# Side-chain swaps in a minibinder against a Caulobacter DUF4214 protein

The target was a DUF4214 domain-containing protein from an unclassified Caulobacter, possibly just one domain of it: MTAGDRFIQSAPLKARFRDAHERRAYQRALEVARRIVDDPSLLEKGRAFLDRFVKDDPRQRRGYALWIETLRLEPEQVVRLLIADDEQGAFLRETAPVFTTISPDMARQLTSRSA

The starting design was a 94-residue helical minibinder: SEKEVKKLIKEGKKEAKELLDNSKLGAKKIIKLIKKIKKKLIKLGLKDPELVDEFLAIIQMLSVGFSKNKKLKKYLDEVDDITDEAFKEFILPQ

In silico complex, binder last:
Amino acid sequence: MTAGDRFIQSAPLKARFRDAHERRAYQRALEVARRIVDDPSLLEKGRAFLDRFVKDDPRQRRGYALWIETLRLEPEQVVRLLIADDEQGAFLRETAPVFTTISPDMARQLTSRSA
Amino acid sequence: SEKEVKKLIKEGKKEAKELLDNSKLGAKKIIKLIKKIKKKLIKLGLKDPELVDEFLAIIQMLSVGFSKNKKLKKYLDEVDDITDEAFKEFILPQ
Repeated sequence: MTAGDRFIQSAPLKARFRDAHERRAYQRALEVARRIVDDPSLLEKGRAFLDRFVKDDPRQRRGYALWIETLRLEPEQVVRLLIADDEQGAFLRETAPVFTTISPDMARQLTSRSA
Repeated sequence: SEKEVKKLIKEGKKEAKELLDNSKLGAKKIIKLIKKIKKKLIKLGLKDPELVDEFLAIIQMLSVGFSKNKKLKKYLDEVDDITDEAFKEFILPQ
């Protein structure tokens, strides 16, 4: 059991969803949170993503500002906010940068499997 | 080619923004386009992580945007299926 697994197991998780879409998005956010706890350097990838890809999008602009402030926090605080069952957590999940782009080697490996 | 995928991603970003800003027609068009981009990224073994990031940004924008628009919400399951597949292919390594 990894540190990320223990974090998710003990965290107060969102239990109610309006529809399948919200539940599926939350499940993806949980996996992202788990990985960030296991490897906090992923937050640096999120910062790089914000600088390159998200800040030019009007829909993402307000979320961009919030995410910049959030990313100044300790990694465990960041993931706690990301998975929180409140309005801020929902907003963070909707505006989240990409944290976990796979490496070129892994992308090549996945391509081999799908052939 | 990688050049072709870059062009499709640029087109996809533009089409997604236009659909979400003011379109009542075109959801099927953008869905077909993102499926095409996904297939090409997987098939070509693309090594450029920034292209994958841009693709993931497009589908996230669509997933959120479709969830907030009553006329687009009927396509949301299909968009979320594509999102889950991309998450599995490009974010959840072995």

The site combined a charged helical stretch, including the target's Arg24, Arg28 and Glu31, with an aromatic patch at Phe49 and Phe53 and nearby loops. Binder helix 4 lay along the charged stretch, helix 3 covered the aromatic patch, and helix 1 reached the target's Arg59.

All structures and binding outcomes here were computed, reflecting a model's assessment of the interface rather than any measurement.

## D77N

Predicted affinity fell below that of the starting design with D77N, in helix 4. Asp77 had only grazed the target's Arg24, whereas asparagine hydrogen-bonded to it. Losing a negative charge near arginine may have outweighed that bond, but the contacts gave no clear explanation. The swap was dropped.

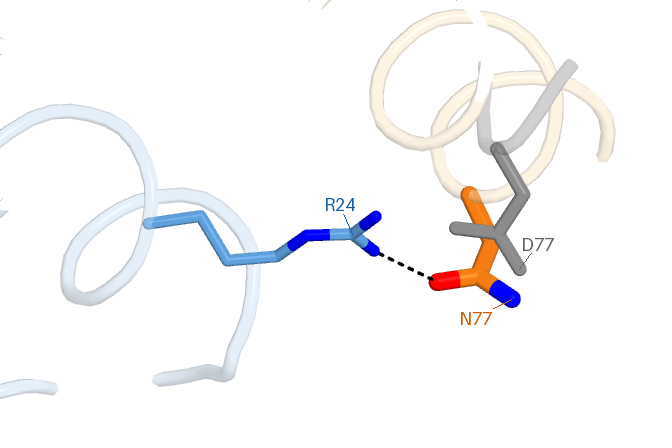
D77N beside target Arg24, with the old side chain in gray, the new one in orange and the target in blue. Throughout, dashed lines are the polar contacts of just the one model drawn; some don't hold up in repeat predictions, and the text doesn't count them.

## D80Q

D80Q, one turn along, decreased predicted affinity sharply and was discarded. Asp80 had hydrogen-bonded to the target's His21 and rested against it, and also shared a backbone hydrogen bond with Arg24. Glutamine hardly reached His21, and several helix 3 contacts disappeared. The shorter, charged aspartate probably fitted this basic surface better.

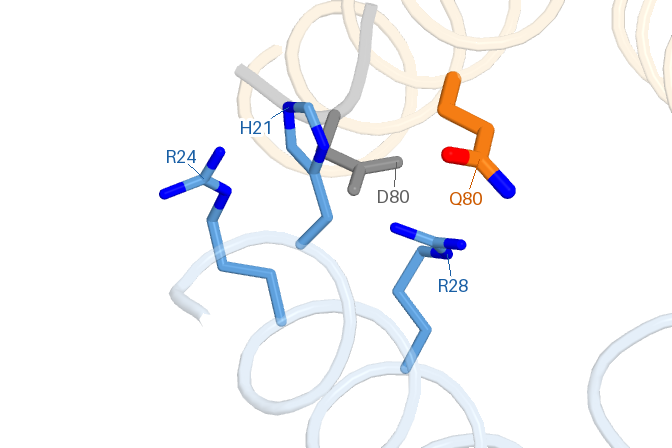
D80Q with target His21, Arg24 and Arg28.

## K17R + F87L

A large fall in predicted affinity followed K17R + F87L. In helix 1, Arg17 gained a salt bridge to the target's Asp57 but came close to the like-charged Arg59. In helix 4, Phe87 had covered the target's Arg28, Glu31 and Val32, while leucine reached only Arg28. Either repulsion or lost packing could have been responsible, and neither swap was kept.

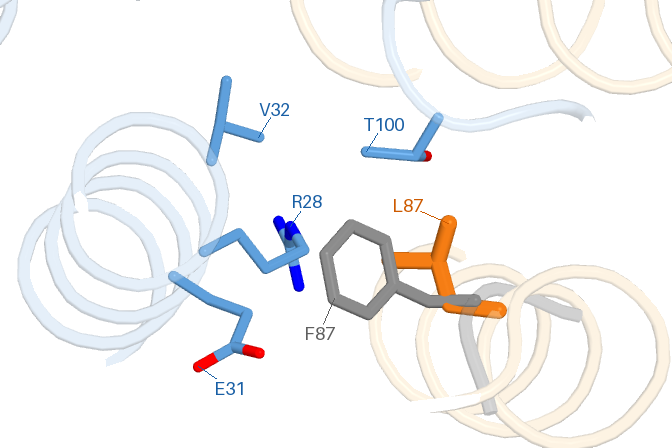
F87L with target Arg28, Glu31, Val32 and Thr100.

## T83A

With T83A, predicted affinity rose. Thr83 in helix 4 had leaned on the target's Arg28, which alanine only brushed, and the binder's Leu46 gained contact with target Ile102. A smaller side chain may have eased crowding, and alanine also suits helices better than threonine does. This variant became the best design so far.

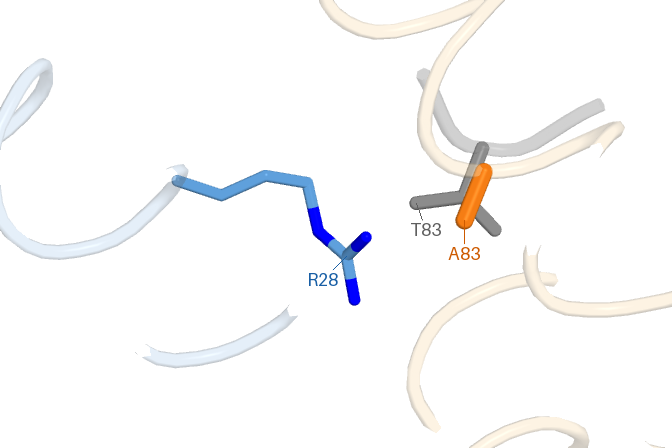
T83A beside target Arg28.

## F87Y

Adding F87Y to that design made predicted affinity fall steeply. Like leucine, tyrosine held on to the target's Arg28 but lost Glu31 and Val32. Its extra hydroxyl may have kept the ring from settling against this partly nonpolar surface. Phe87 stayed.

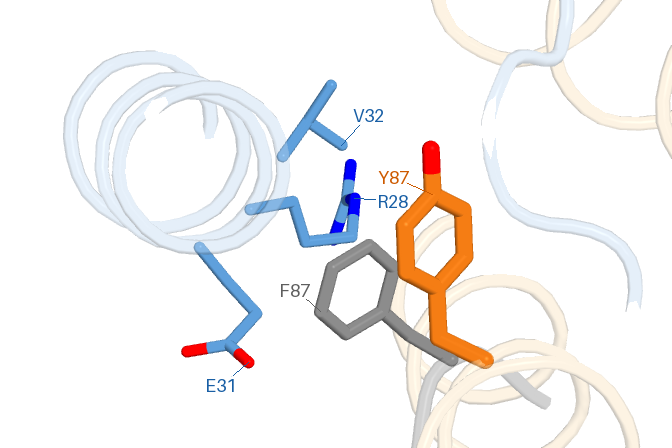
F87Y with target Arg28, Glu31 and Val32.

## G45A

G45A left predicted affinity about the same and was not retained. This loop glycine had no stable contact with the target, and the added methyl group merely skimmed target Ile102.

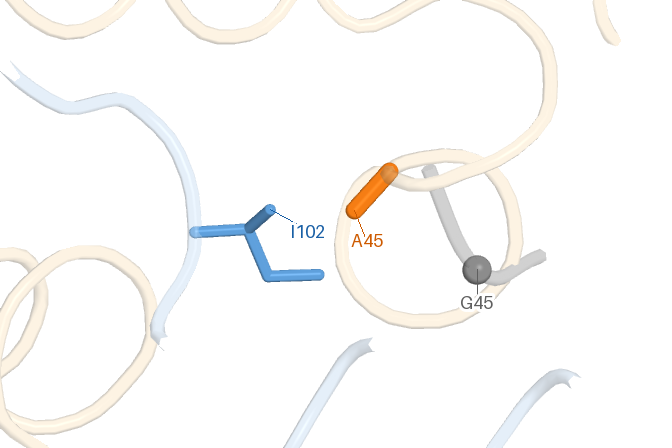
G45A near target Ile102, with the old binder overlaid on the new pose.

## V64K

Predicted affinity decreased greatly with V64K, in helix 3. Valine had nestled against the target's Glu94, whereas lysine made only glancing contact with Glu94 and Thr95. No salt bridge formed despite the opposite charges, suggesting that compact packing mattered more here. Val64 remained.

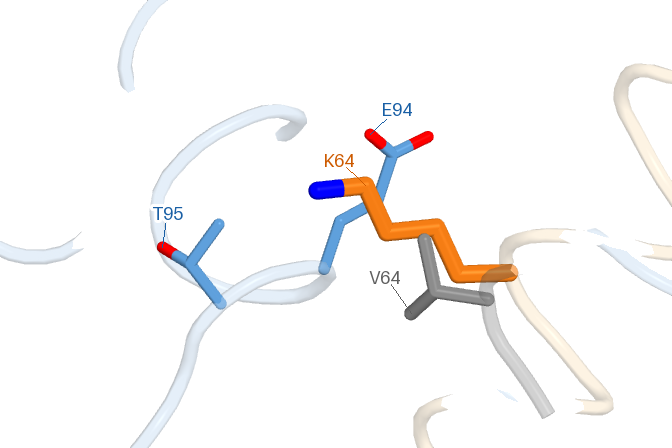
V64K with target Glu94 and Thr95.

## Q60H

Q60H, also in helix 3, made little difference to predicted affinity. The binder's Gln60 had hydrogen-bonded to the target backbone at Glu94 and Ala96, while histidine did so at Arg93 and Glu94. One arrangement apparently substituted for the other, and glutamine was kept.

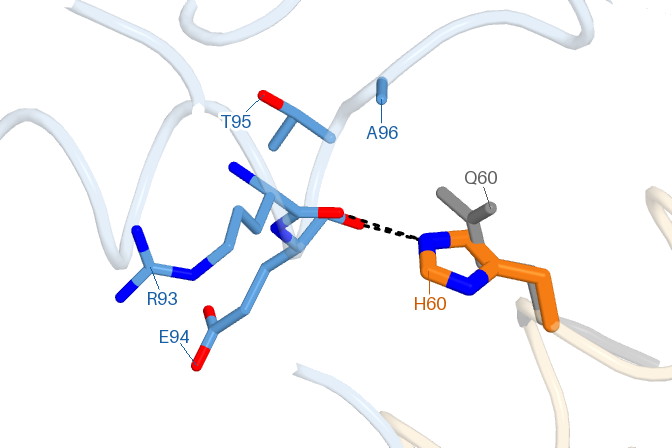
Q60H with target Arg93, Glu94, Thr95 and Ala96.

## K68F

The helix 3 swap K68F increased predicted affinity. Lys68 had formed a salt bridge with the target's Glu94, whereas phenylalanine lay against Phe91, Glu94 and Thr95. Other contacts rearranged too, with the binder's Gln60 gaining a hydrogen bond to the target's own Gln60. Exposed salt bridges compete with water, so covering surface with a ring plausibly offered more. K68F joined T83A in the best design so far.

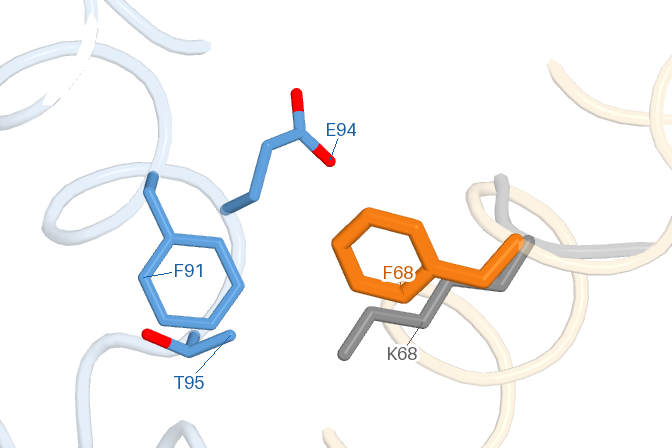
K68F with target Phe91, Glu94 and Thr95, with the old binder overlaid on the new pose.

## S67D + F87Q

Predicted affinity fell with S67D + F87Q. In helix 3, Ser67 had hydrogen-bonded to the target's His21 and Glu94; aspartate formed a salt bridge with Arg18 but approached the negative Asp19. Glutamine at binder position 87 lost the ring's contacts with target Glu31 and Val32. The binder also shifted on the target, further obscuring each swap's share. The pair was dropped.

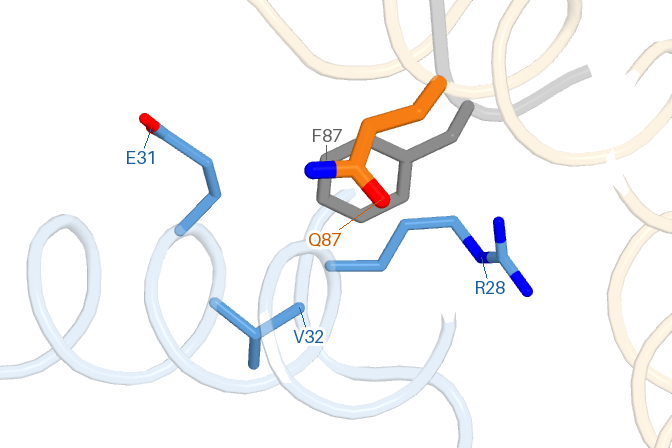
F87Q with target Arg28, Glu31 and Val32.

## D81S + F90I

Together, D81S + F90I in helix 4 left predicted affinity essentially level. Ser81 gave up the salt bridge to target Arg24, and Ile90 lacked the backbone-to-backbone hydrogen bond that Phe90 had made with target Ile102. Those contacts seemed dispensable in this combination, but the variant was not adopted.

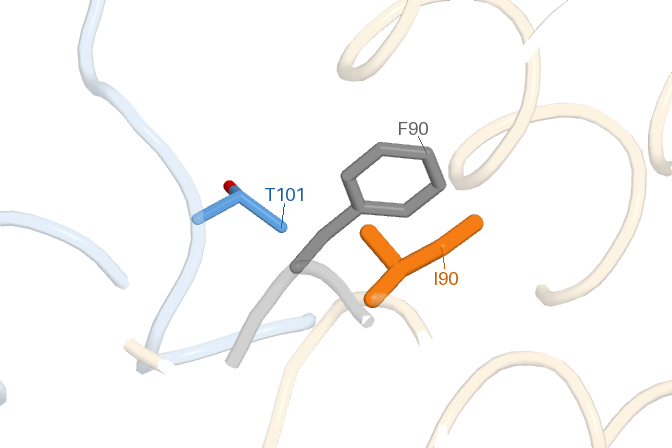
F90I near target Thr101.

## I91V

Predicted affinity held steady with I91V, late in helix 4. The shorter valine lost packing against the target's Thr100 but preserved the backbone hydrogen bond with Arg35, suggesting that the extra carbon contributed little. Ile91 stayed.

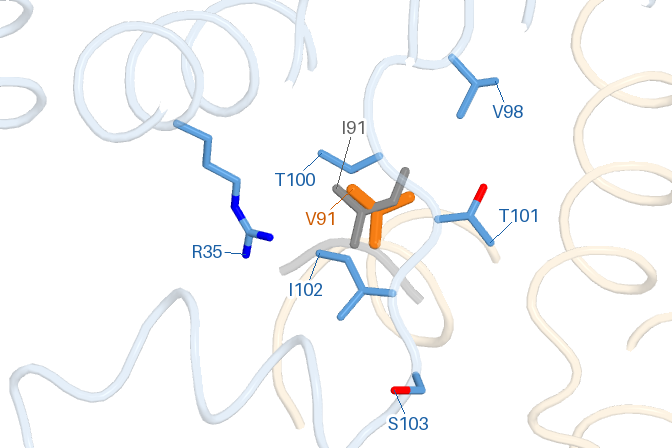
I91V with target Arg35, Thr100 and neighboring residues.

## D21Y

D21Y, in helix 1, brought a decrease in predicted affinity and was set aside. Asp21 had paired with the target's Arg59, while tyrosine only brushed Pro58. Here a ring replaced a salt bridge without finding a surface to cover, which probably explained the loss.

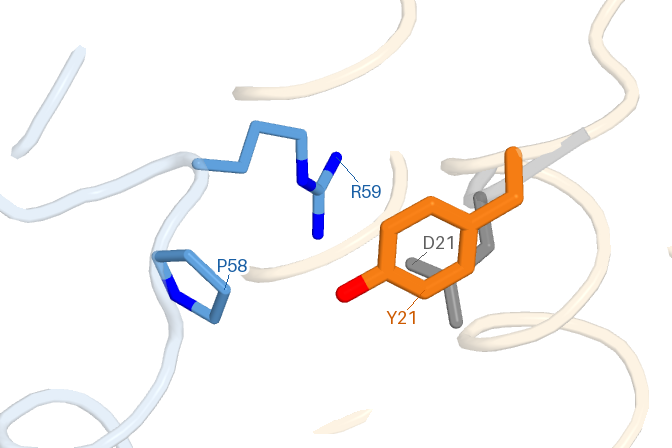
D21Y with target Pro58 and Arg59.

## Q60N

With Q60N, predicted affinity decreased. Asparagine still met the target's Phe49 and the Ala96 backbone but lost the hydrogen bond to target Gln60. One carbon shorter than glutamine, it probably could not span these partners, and it was not kept.

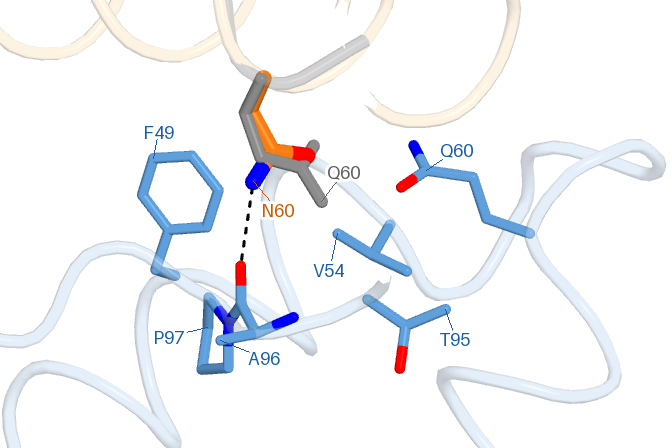
Q60N with target residues including Phe49, Gln60 and Ala96.

## Q94W

Q94W, at the binder's C-terminus, produced no clear change in predicted affinity. Glutamine had skimmed the target's Ser103 and Met106, whereas tryptophan rested on Ile102, Met106 and Leu110. The contacts did not explain why this added packing brought no gain. Gln94 remained.

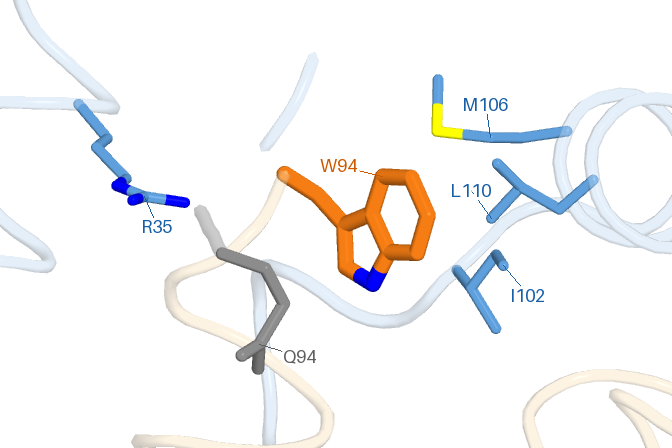
Q94W with target Arg35, Ile102, Met106 and Leu110, with the old binder overlaid on the new pose.

## D77N + E89N

Predicted affinity rose with D77N + E89N, and this helix 4 variant became the best design so far. Position 77 only grazed the target's Arg24 before and after, and position 89 had no lasting target contact. The binder's Pro49 gained contact with target Ala107, but that offered little explanation. D77N alone had been unfavorable on the starting design, yet the background had since changed and E89N was never tried alone, so neither swap could take the credit.

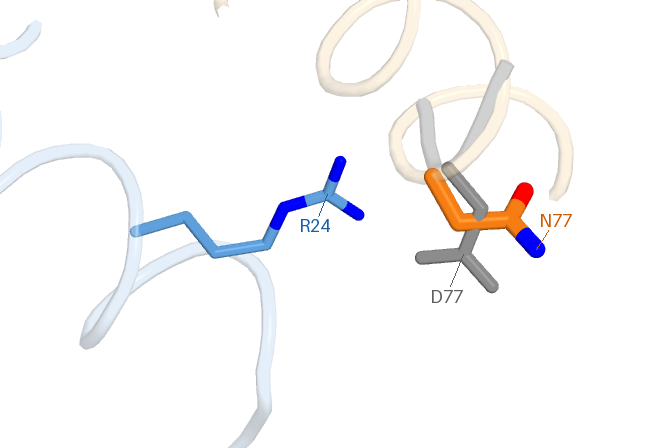
D77N beside target Arg24.

## Q60H on the updated design

Repeating Q60H left predicted affinity about where it was. Histidine preserved the contacts with the target's Phe49, Gln60 and Ala96 and added a hydrogen bond to the Thr95 backbone, while the binder's Pro49 and Val64 lost some packing. It seemingly had the reach that asparagine lacked, but glutamine stayed.

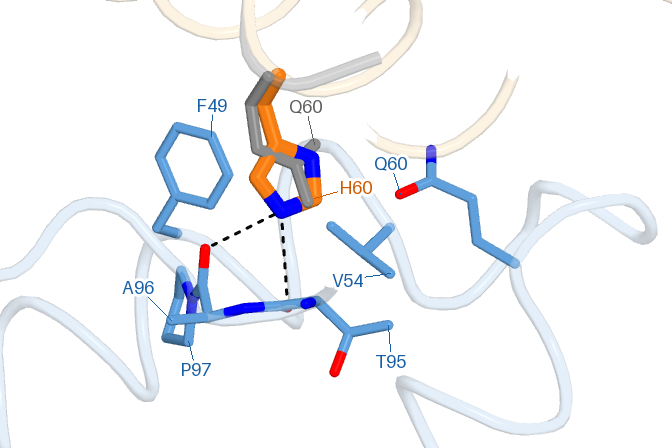
Q60H with target residues including Phe49, Gln60, Thr95 and Ala96.

## K68F + D77N + T83A + E89N

The best design overall carried these four swaps. Its predicted affinity was far above that of the start, and its interface was modelled with confidence.

Final sequence: SEKEVKKLIKEGKKEAKELLDNSKLGAKKIIKLIKKIKKKLIKLGLKDPELVDEFLAIIQMLSVGFSFNKKLKKYLNEVDDIADEAFKNFILPQ

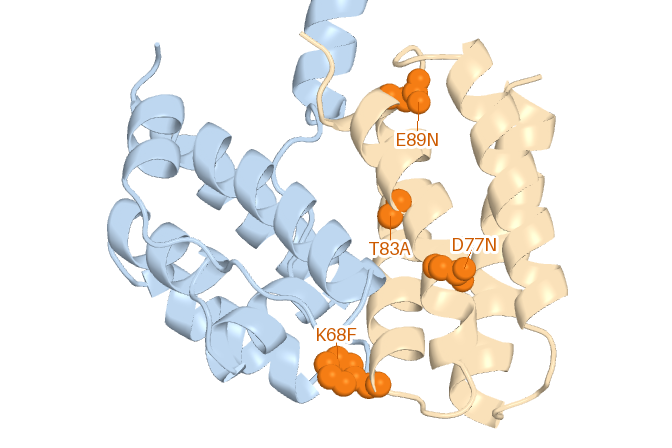
The final complex, with the target in pale blue, the binder in pale orange and the changed side chains as orange spheres.

## What this target wants from a binder

On binder helix 4, the predictions favored phenylalanine at 87, spanning target Arg28, Glu31 and Val32, along with aspartate at 80 against target His21 and a small alanine at 83. The binder's Asp84 bridged to target Arg24 and Arg28, though it was never varied. Asparagines at 77 and 89 were favored as a pair, for unclear reasons.

On helix 3, they favored a compact valine at 64, an aromatic ring at 68 beside target Phe91, and a polar side chain with enough reach at 60, either glutamine or histidine. On helix 1, they favored aspartate at 21 facing target Arg59.

The predictions argued against replacing the binder's Phe87, putting glutamine at 80 or lysine at 64, shortening Gln60, or trading Asp21 for tyrosine. Extra bulk at loop positions 45 and 94 brought no predicted benefit.